Side-chain preferences of an antibody Fv against a Streptomyces DUF5133 protein

An arginine, with its long stem and flat, positively charged tip, stood out from the helical site examined on the DUF5133 domain-containing protein of Streptomyces. Such a side chain can pair with acids, donate hydrogen bonds or lie against aromatic rings. All structures and binding effects described here were model predictions, and experiments might show something different.

Target sequence: MLLPDANTVDRLLRHYRTQERSVLARPCDLSVRRRFEDTAYTLCVLMGERTAHEAVRAAERYVAQGPPAPTEALGGLAGS

Starting Fv: VH: EVQLVQSGAEVKKPGESLKISCKGSGYTLTKYWIGWVRQMPGKGLEWMGIILAEDDAIHYSPSFQGQVTISADKSITTAYLQWSSLKASDTAMYYCARSASGSDFNLAHWGQGTLVTVSS VL: DIVMTQTPLSSPVTLGQPASISCRSSQSLLSSTGLTKLYWLQQRPGQPPRLLIYEASNRASGVPDRFSGSGAGTDFTLKISRVEAEDVGVYYCMQALQFPDTFGGGTKVEIK

Folding the sequences together gives this model.
Amino acid sequence: MLLPDANTVDRLLRHYRTQERSVLARPCDLSVRRRFEDTAYTLCVLMGERTAHEAVRAAERYVAQGPPAPTEALGGLAGS
Amino acid sequence: EVQLVQSGAEVKKPGESLKISCKGSGYTLTKYWIGWVRQMPGKGLEWMGIILAEDDAIHYSPSFQGQVTISADKSITTAYLQWSSLKASDTAMYYCARSASGSDFNLAHWGQGTLVTVSS
Amino acid sequence: DIVMTQTPLSSPVTLGQPASISCRSSQSLLSSTGLTKLYWLQQRPGQPPRLLIYEASNRASGVPDRFSGSGAGTDFTLKISRVEAEDVGVYYCMQALQFPDTFGGGTKVEIK
Repeated sequence: MLLPDANTVDRLLRHYRTQERSVLARPCDLSVRRRFEDTAYTLCVLMGERTAHEAVRAAERYVAQGPPAPTEALGGLAGS
Repeated sequence: EVQLVQSGAEVKKPGESLKISCKGSGYTLTKYWIGWVRQMPGKGLEWMGIILAEDDAIHYSPSFQGQVTISADKSITTAYLQWSSLKASDTAMYYCARSASGSDFNLAHWGQGTLVTVSS
Repeated sequence: DIVMTQTPLSSPVTLGQPASISCRSSQSLLSSTGLTKLYWLQQRPGQPPRLLIYEASNRASGVPDRFSGSGAGTDFTLKISRVEAEDVGVYYCMQALQFPDTFGGGTKVEIK
């Protein structure tokens, strides 16, 4: 997978966090829930993670560090 | 260092309009939530709402929805709080505060406050 | 809206002695990603508020280690291990789990 655009990941994180707070405030609003689930799914695809929880964590690390150097892209999800 | 500089104190009469400002350093304002907090004299803190200028996203407390307008000017890294018609009960200190990140809603950095006095 | 209840309203403390402030939320502040969205602010007399503790237990930058936060779910505590003169002020808890953000009513810490 090519390195995702950091601005796109950052925007999706902001949307995820906002939509999460809206879903919790209005749990019966189906349109808010659908947007939240769509954002979570997109983050999972972009970050290569199976759950929203892990995708959000990966996205947070990615945005905080900036795009990794090209040599890091292949081994790029360094543990630590 | 993160600095939020608010416009100066205001003395107004009921019915007048007002727009106060919160200017951030550099480009940090557009990618971070800027919140507005009211503190009435001798009282606690009240969350009014937040804006993320980069995404044109605004959220109001229900208590302030329709009572104030929160806006931003990305070109000068400034957020605004505006009343179309002030009431005496709007007399308070108004703070702006910035989140630590665009995905975080903590109020990590605070402006100095703008005192608004509305009296006939 | 999540209601935040602080006790006590006022906490007079002898210099050098501990202080403990309680905050209770009307519902759990645990997010879906395992973070507790509870924050403590300090407002010294005549000053804007200052972030002390984020996510229940983490000290913000520049905050002395005599301040500690604890708690989970709905029950939270801010402790000052040895109160100093500069700690006088009003302390607020705040939740940021869901819109709108809400504050506790505040606890005034003062030297007796």

Numbering ran sequentially along each chain rather than by an antibody scheme. Antibody residues were labelled VH or VL, and unprefixed residues belonged to the target. Each mutant was made from, and compared with, the best design so far, called the baseline. The starting Fv could not be placed reliably on the target.

The first mutant, VH H59F with VH S103E, ranked lower than the start. It put a nonpolar ring in CDR-H2 and an acid in CDR-H3, but neither design had a dependable pose, so contacts could not explain the decline.

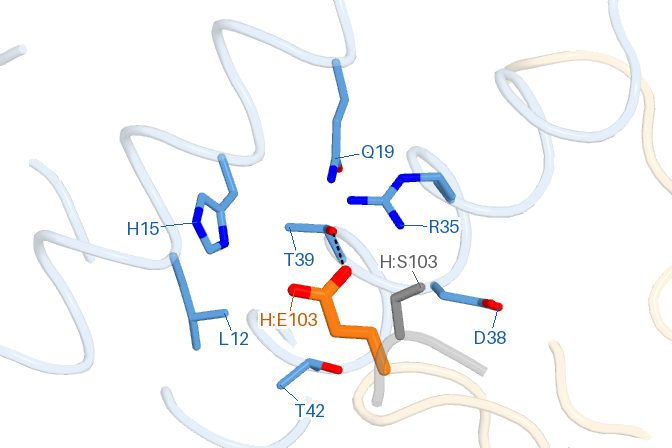
VH S103E near target H15, R35 and D38, with the old binder overlaid on the new pose, the old side chain gray, the new one orange and target residues blue. The close-ups each come from a single predicted structure, whose polar contacts are dashed; the text goes by what most predictions agree on, which may be fewer bonds.

VL F99L with VL D101S gave a poorer predicted binder. CDR-L3 lost an aromatic ring and a negative charge, and the placement remained too uncertain to show which mattered.

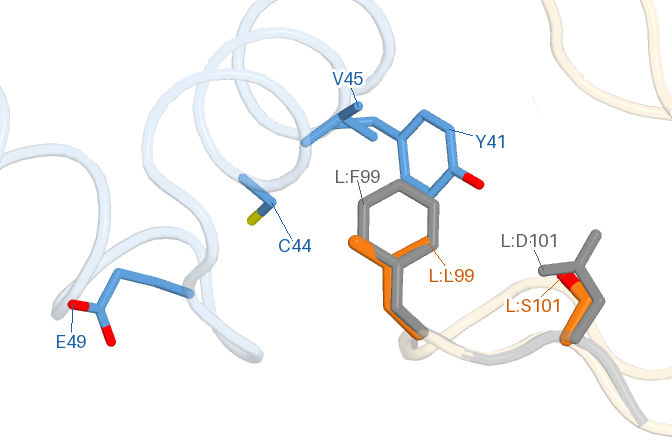
VL F99L and VL D101S near target Y41, V45 and E49, with the old binder overlaid on the new pose.

Combining VH E54A with VL L35Y left the ranking about level. Removing an acid from CDR-H2 while adding a ring to CDR-L1 did not settle the pose, and the start remained the baseline.

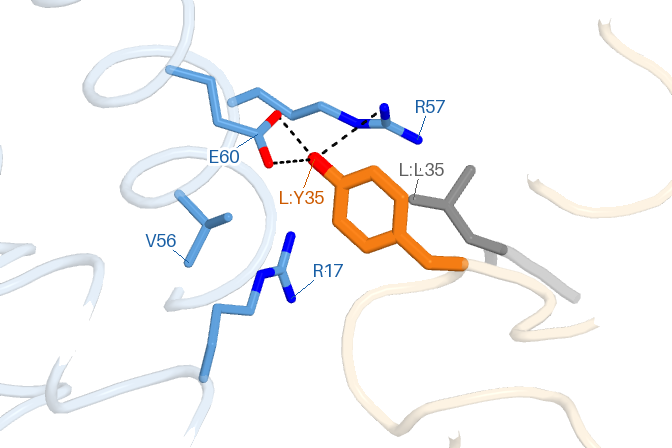
VL L35Y beside target R17, V56, R57 and E60.

The mutant carrying VH L52F and VH F105Q ranked far higher and became the baseline. A credible pose emerged, with VH F52 resting against R14 and VH Q105, in CDR-H3, hydrogen bonding to T18 and R21. A ring offers arginine a flatter face than leucine does, while glutamine's amide makes hydrogen bonds that a phenyl group cannot. Either change, or both, could have supplied the gain.

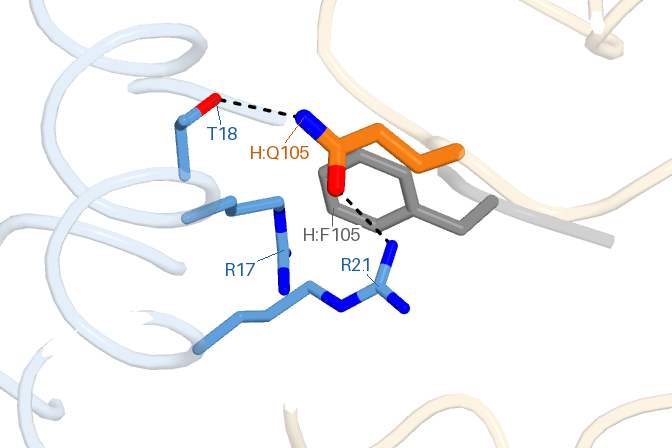
VH F105Q with target R17, T18 and R21.

VH H59Y together with VL K37N was far inferior by the score. In the baseline, VH H59 lay against T18, and VL K37 sat near the similarly charged R17. Removing that lysine might have eased repulsion, yet the mutant had no reliable placement. Perhaps the larger tyrosine fitted poorly beside T18, although the changes were not separated.

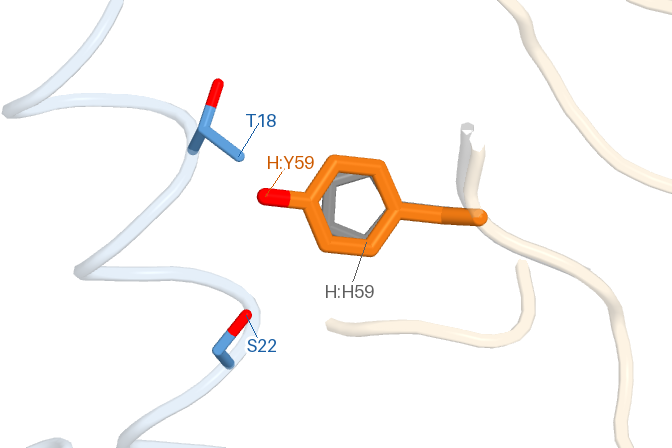
VH H59Y near target T18 and S22, with the mutant overlaid on the earlier pose.

Pairing VH G102S with VL F99P produced a much poorer predicted binder. VH G102 had only grazed R14, whereas the serine hydrogen bonded to D10, and VH Q105 gained packing against R21. VL F99, however, had leaned on T18 and R21 and formed a hydrogen bond between its backbone and that of R21. Proline touched R21 and A25 but lost that bond and the T18 contact. Lacking both an aromatic ring and a backbone amide hydrogen, it was the likelier cause.

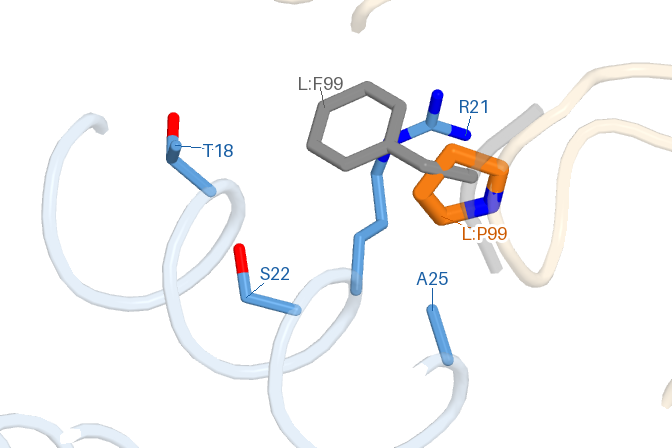
VL F99P among target T18, R21, S22 and A25.

With VL S32K and VL T33Y, the design ranked lower. In CDR-L1, VL S32 had hydrogen bonded to Y16 and E20, while VL T33 had touched H53 and V56 and bonded to R57 through its backbone. The mutant adopted another pose, with the lysine against L74 and the tyrosine against M47 and Y62, suggesting that the original arrangement did not accommodate this bulkier pair.

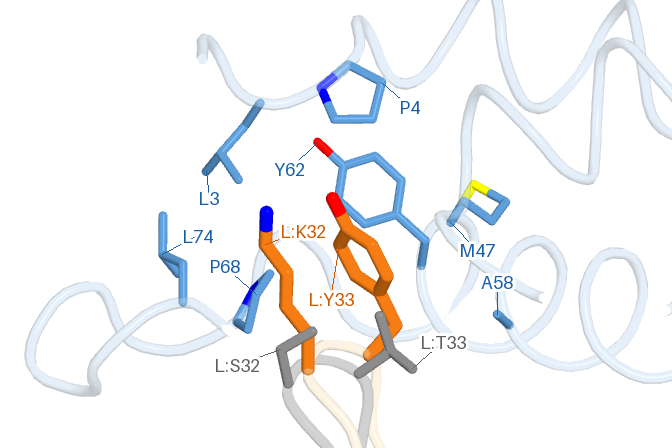
VL S32K and VL T33Y near target M47, Y62 and L74, with the old binder overlaid on the new pose.

VH G102S with VL S32L was a better predicted binder, and both changes were carried forward. VH S102 again exchanged a glancing contact with R14 for a hydrogen bond to D10. VL L32 gave up serine's side-chain bonds to Y16 and E20, kept the backbone bond to E20, and nestled against E20, L24 and F36. Covering this partly nonpolar patch may have repaid the lost bonds. The result also strengthened the case that VL P99 had caused the earlier loss.

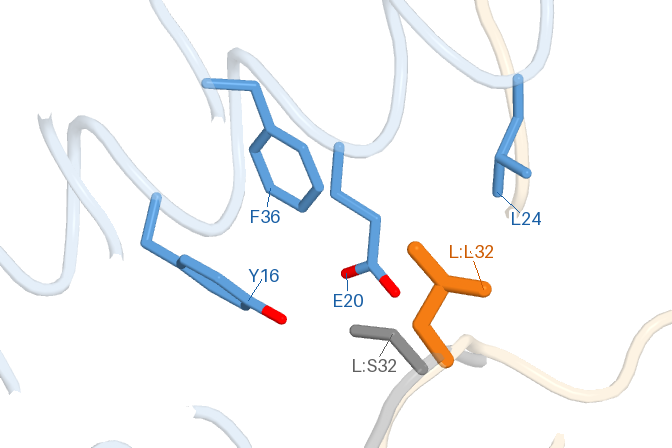
VL S32L beside target Y16, E20, L24 and F36.

Introducing VH W33D and VH D55W made the design inferior by the score. Both original residues had engaged R14, the tryptophan by packing and the aspartate through a salt bridge. In the altered pose, VH D33 had no lasting contact, and VH W55 met R11, L12 and H15. The ring and the acid apparently could not trade places around R14.

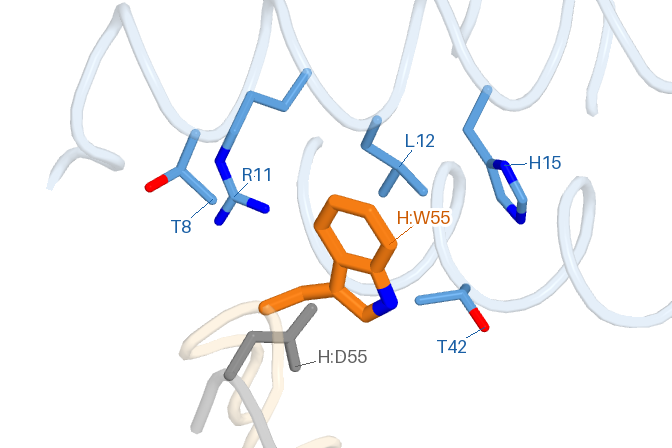
VH D55W near target R11, L12 and H15, with the old binder overlaid on the new pose.

VL T33Y combined with VL A96W ranked lower. In this baseline, VL T33 touched Y16, H53 and V56 and hydrogen bonded to R17. Tyrosine contacted Y16, A52 and H53, with a backbone bond to H53, but lost V56 and R17. VL W96 kept alanine's backbone bond to R21 and added packing there. Both mutants containing VL Y33 had now declined, hinting that the compact threonine fitted better.

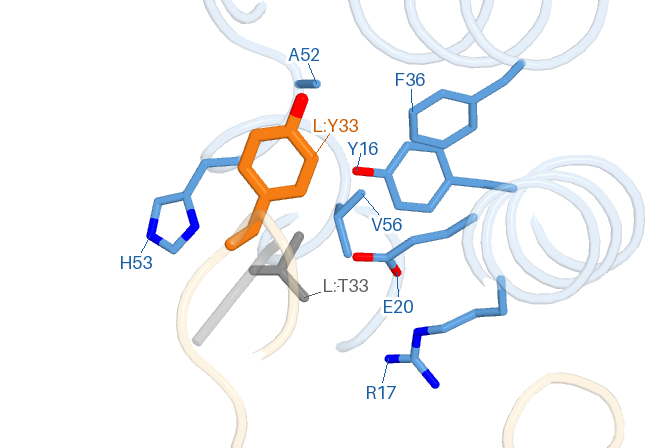
VL T33Y among target Y16, R17, A52, H53 and V56.

VH S103Y with VL A96S was superior by the score and became the baseline. Where VH S103 had touched only L13, tyrosine spanned L13, R14, E60 and V63. VL S96 preserved the backbone bond to R21, and VL F99 gained contact with S22. The ring's wider coverage was a plausible source of the improvement, though it was not tested alone.

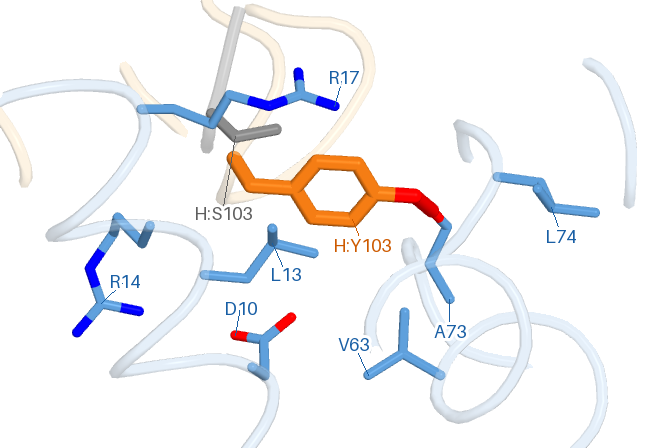
VH S103Y with target L13, R14, R17 and V63.

The changes VH S102L and VH Q105F yielded a far poorer predicted binder. Nonpolar side chains replaced those that had hydrogen bonded to D10, T18 and R21, and the pose became uncertain. Every design with VH F105 shared that uncertainty, consistent with glutamine helping to locate the loop.

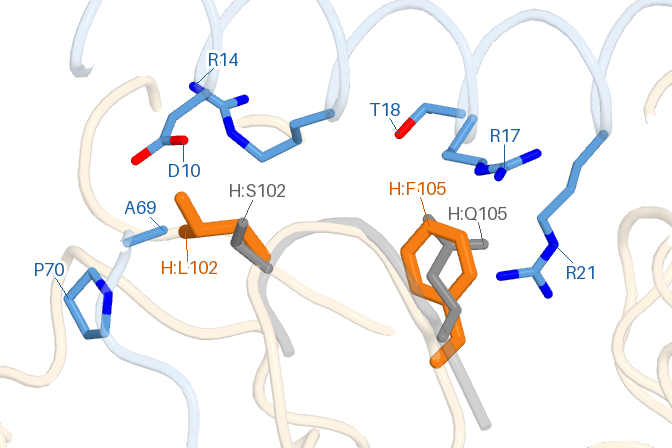
VH S102L and VH Q105F near target D10, R14, T18 and R21.

A mutant bearing VH S101D and VH Q105E ranked far lower. VH position 101 made no persistent contact before or after. VH E105 replaced the hydrogen bonds to T18 and R21 with a salt bridge to R21, while VH W33 gained contact with T18 and VH Y103 touched and hydrogen bonded to D10. These additions did not explain the drop, which may have reflected the lost bond to T18 or the cost of drawing acids out of water.

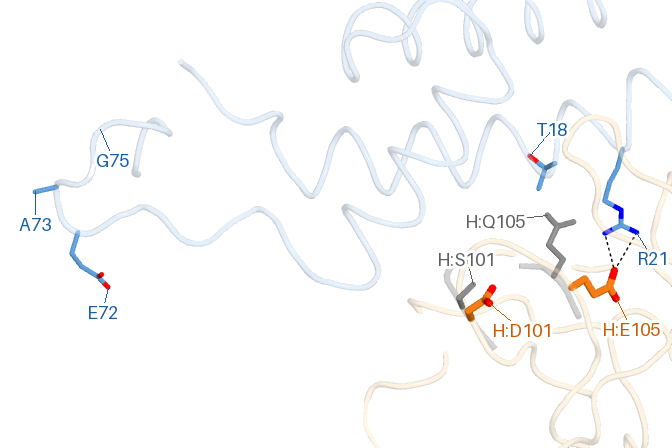
VH S101D and VH Q105E with target T18, R21 and E72.

VH H59L plus VH Y103Q was markedly inferior by the score. The histidine's contact with T18 and the tyrosine's broad footprint disappeared as the Fv shifted, leaving VH L59 against V45 and VH Q103 just brushing R35. Losing either ring could have undermined the previous pose.

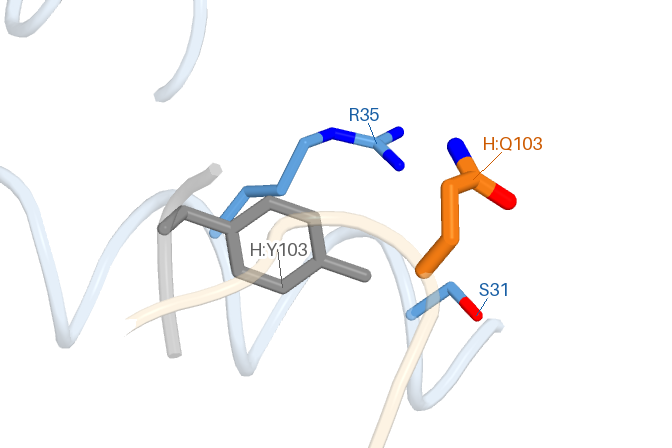
VH Y103Q near target S31 and R35, with the old binder overlaid on the new pose.

VH Y103W with VH N106Y ranked about the same, so the baseline was retained. Tryptophan covered the same residues as tyrosine and also reached R17, while neither residue at VH position 106 engaged the target steadily. Either large aromatic side chain therefore seemed acceptable at VH position 103.

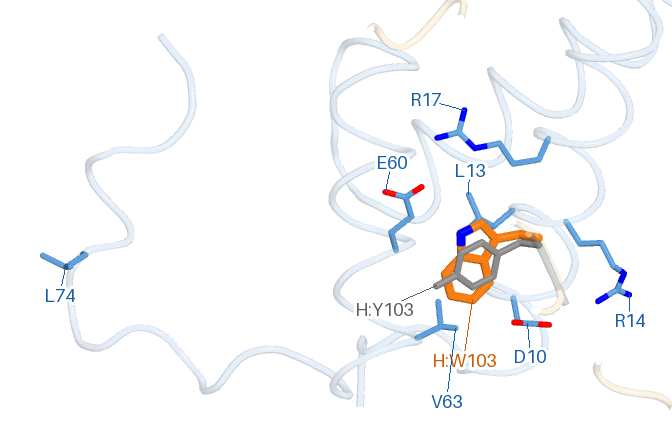
VH Y103W among target L13, R14, R17, E60 and V63.

The best design overall carried VH L52F, VH G102S, VH S103Y, VH F105Q, VL S32L and VL A96S. It ranked far higher than the start, and its interface was predicted with moderate confidence.

Final Fv: VH: EVQLVQSGAEVKKPGESLKISCKGSGYTLTKYWIGWVRQMPGKGLEWMGIIFAEDDAIHYSPSFQGQVTISADKSITTAYLQWSSLKASDTAMYYCARSASSYDQNLAHWGQGTLVTVSS VL: DIVMTQTPLSSPVTLGQPASISCRSSQSLLSLTGLTKLYWLQQRPGQPPRLLIYEASNRASGVPDRFSGSGAGTDFTLKISRVEAEDVGVYYCMQSLQFPDTFGGGTKVEIK

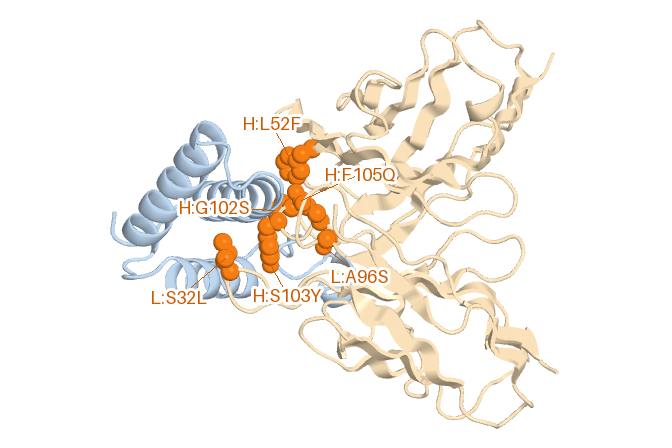
The final complex, with the target pale blue, the binder pale orange and side chains differing from the start as orange spheres.

Because changes came in pairs, preferences at single positions remained inferences. The predictions favored a binder that surrounded the target arginines R14 and R21. Around R14, they favored aromatic side chains at VH positions 33, 52 and 103, with the acid VH D55 alongside. Around R21, they favored the neutral amide VH Q105, the ring and backbone of VL F99, a salt bridge from VL D101 and a backbone bond from the small VL S96. Supporting contacts came from the hydroxyl of VH S102 at D10, VH H59 at T18, the nonpolar VL L32 at F36, the compact VL T33 among Y16, H53 and V56, and VL L97 and VL Q98 at L24. The predictions disfavored mutants with phenylalanine or glutamate at VH 105, glutamate or glutamine at VH 103, proline or leucine at VL 99, or tyrosine at VL 33, as well as those that replaced VH H59 or swapped the ring and acid beside R14.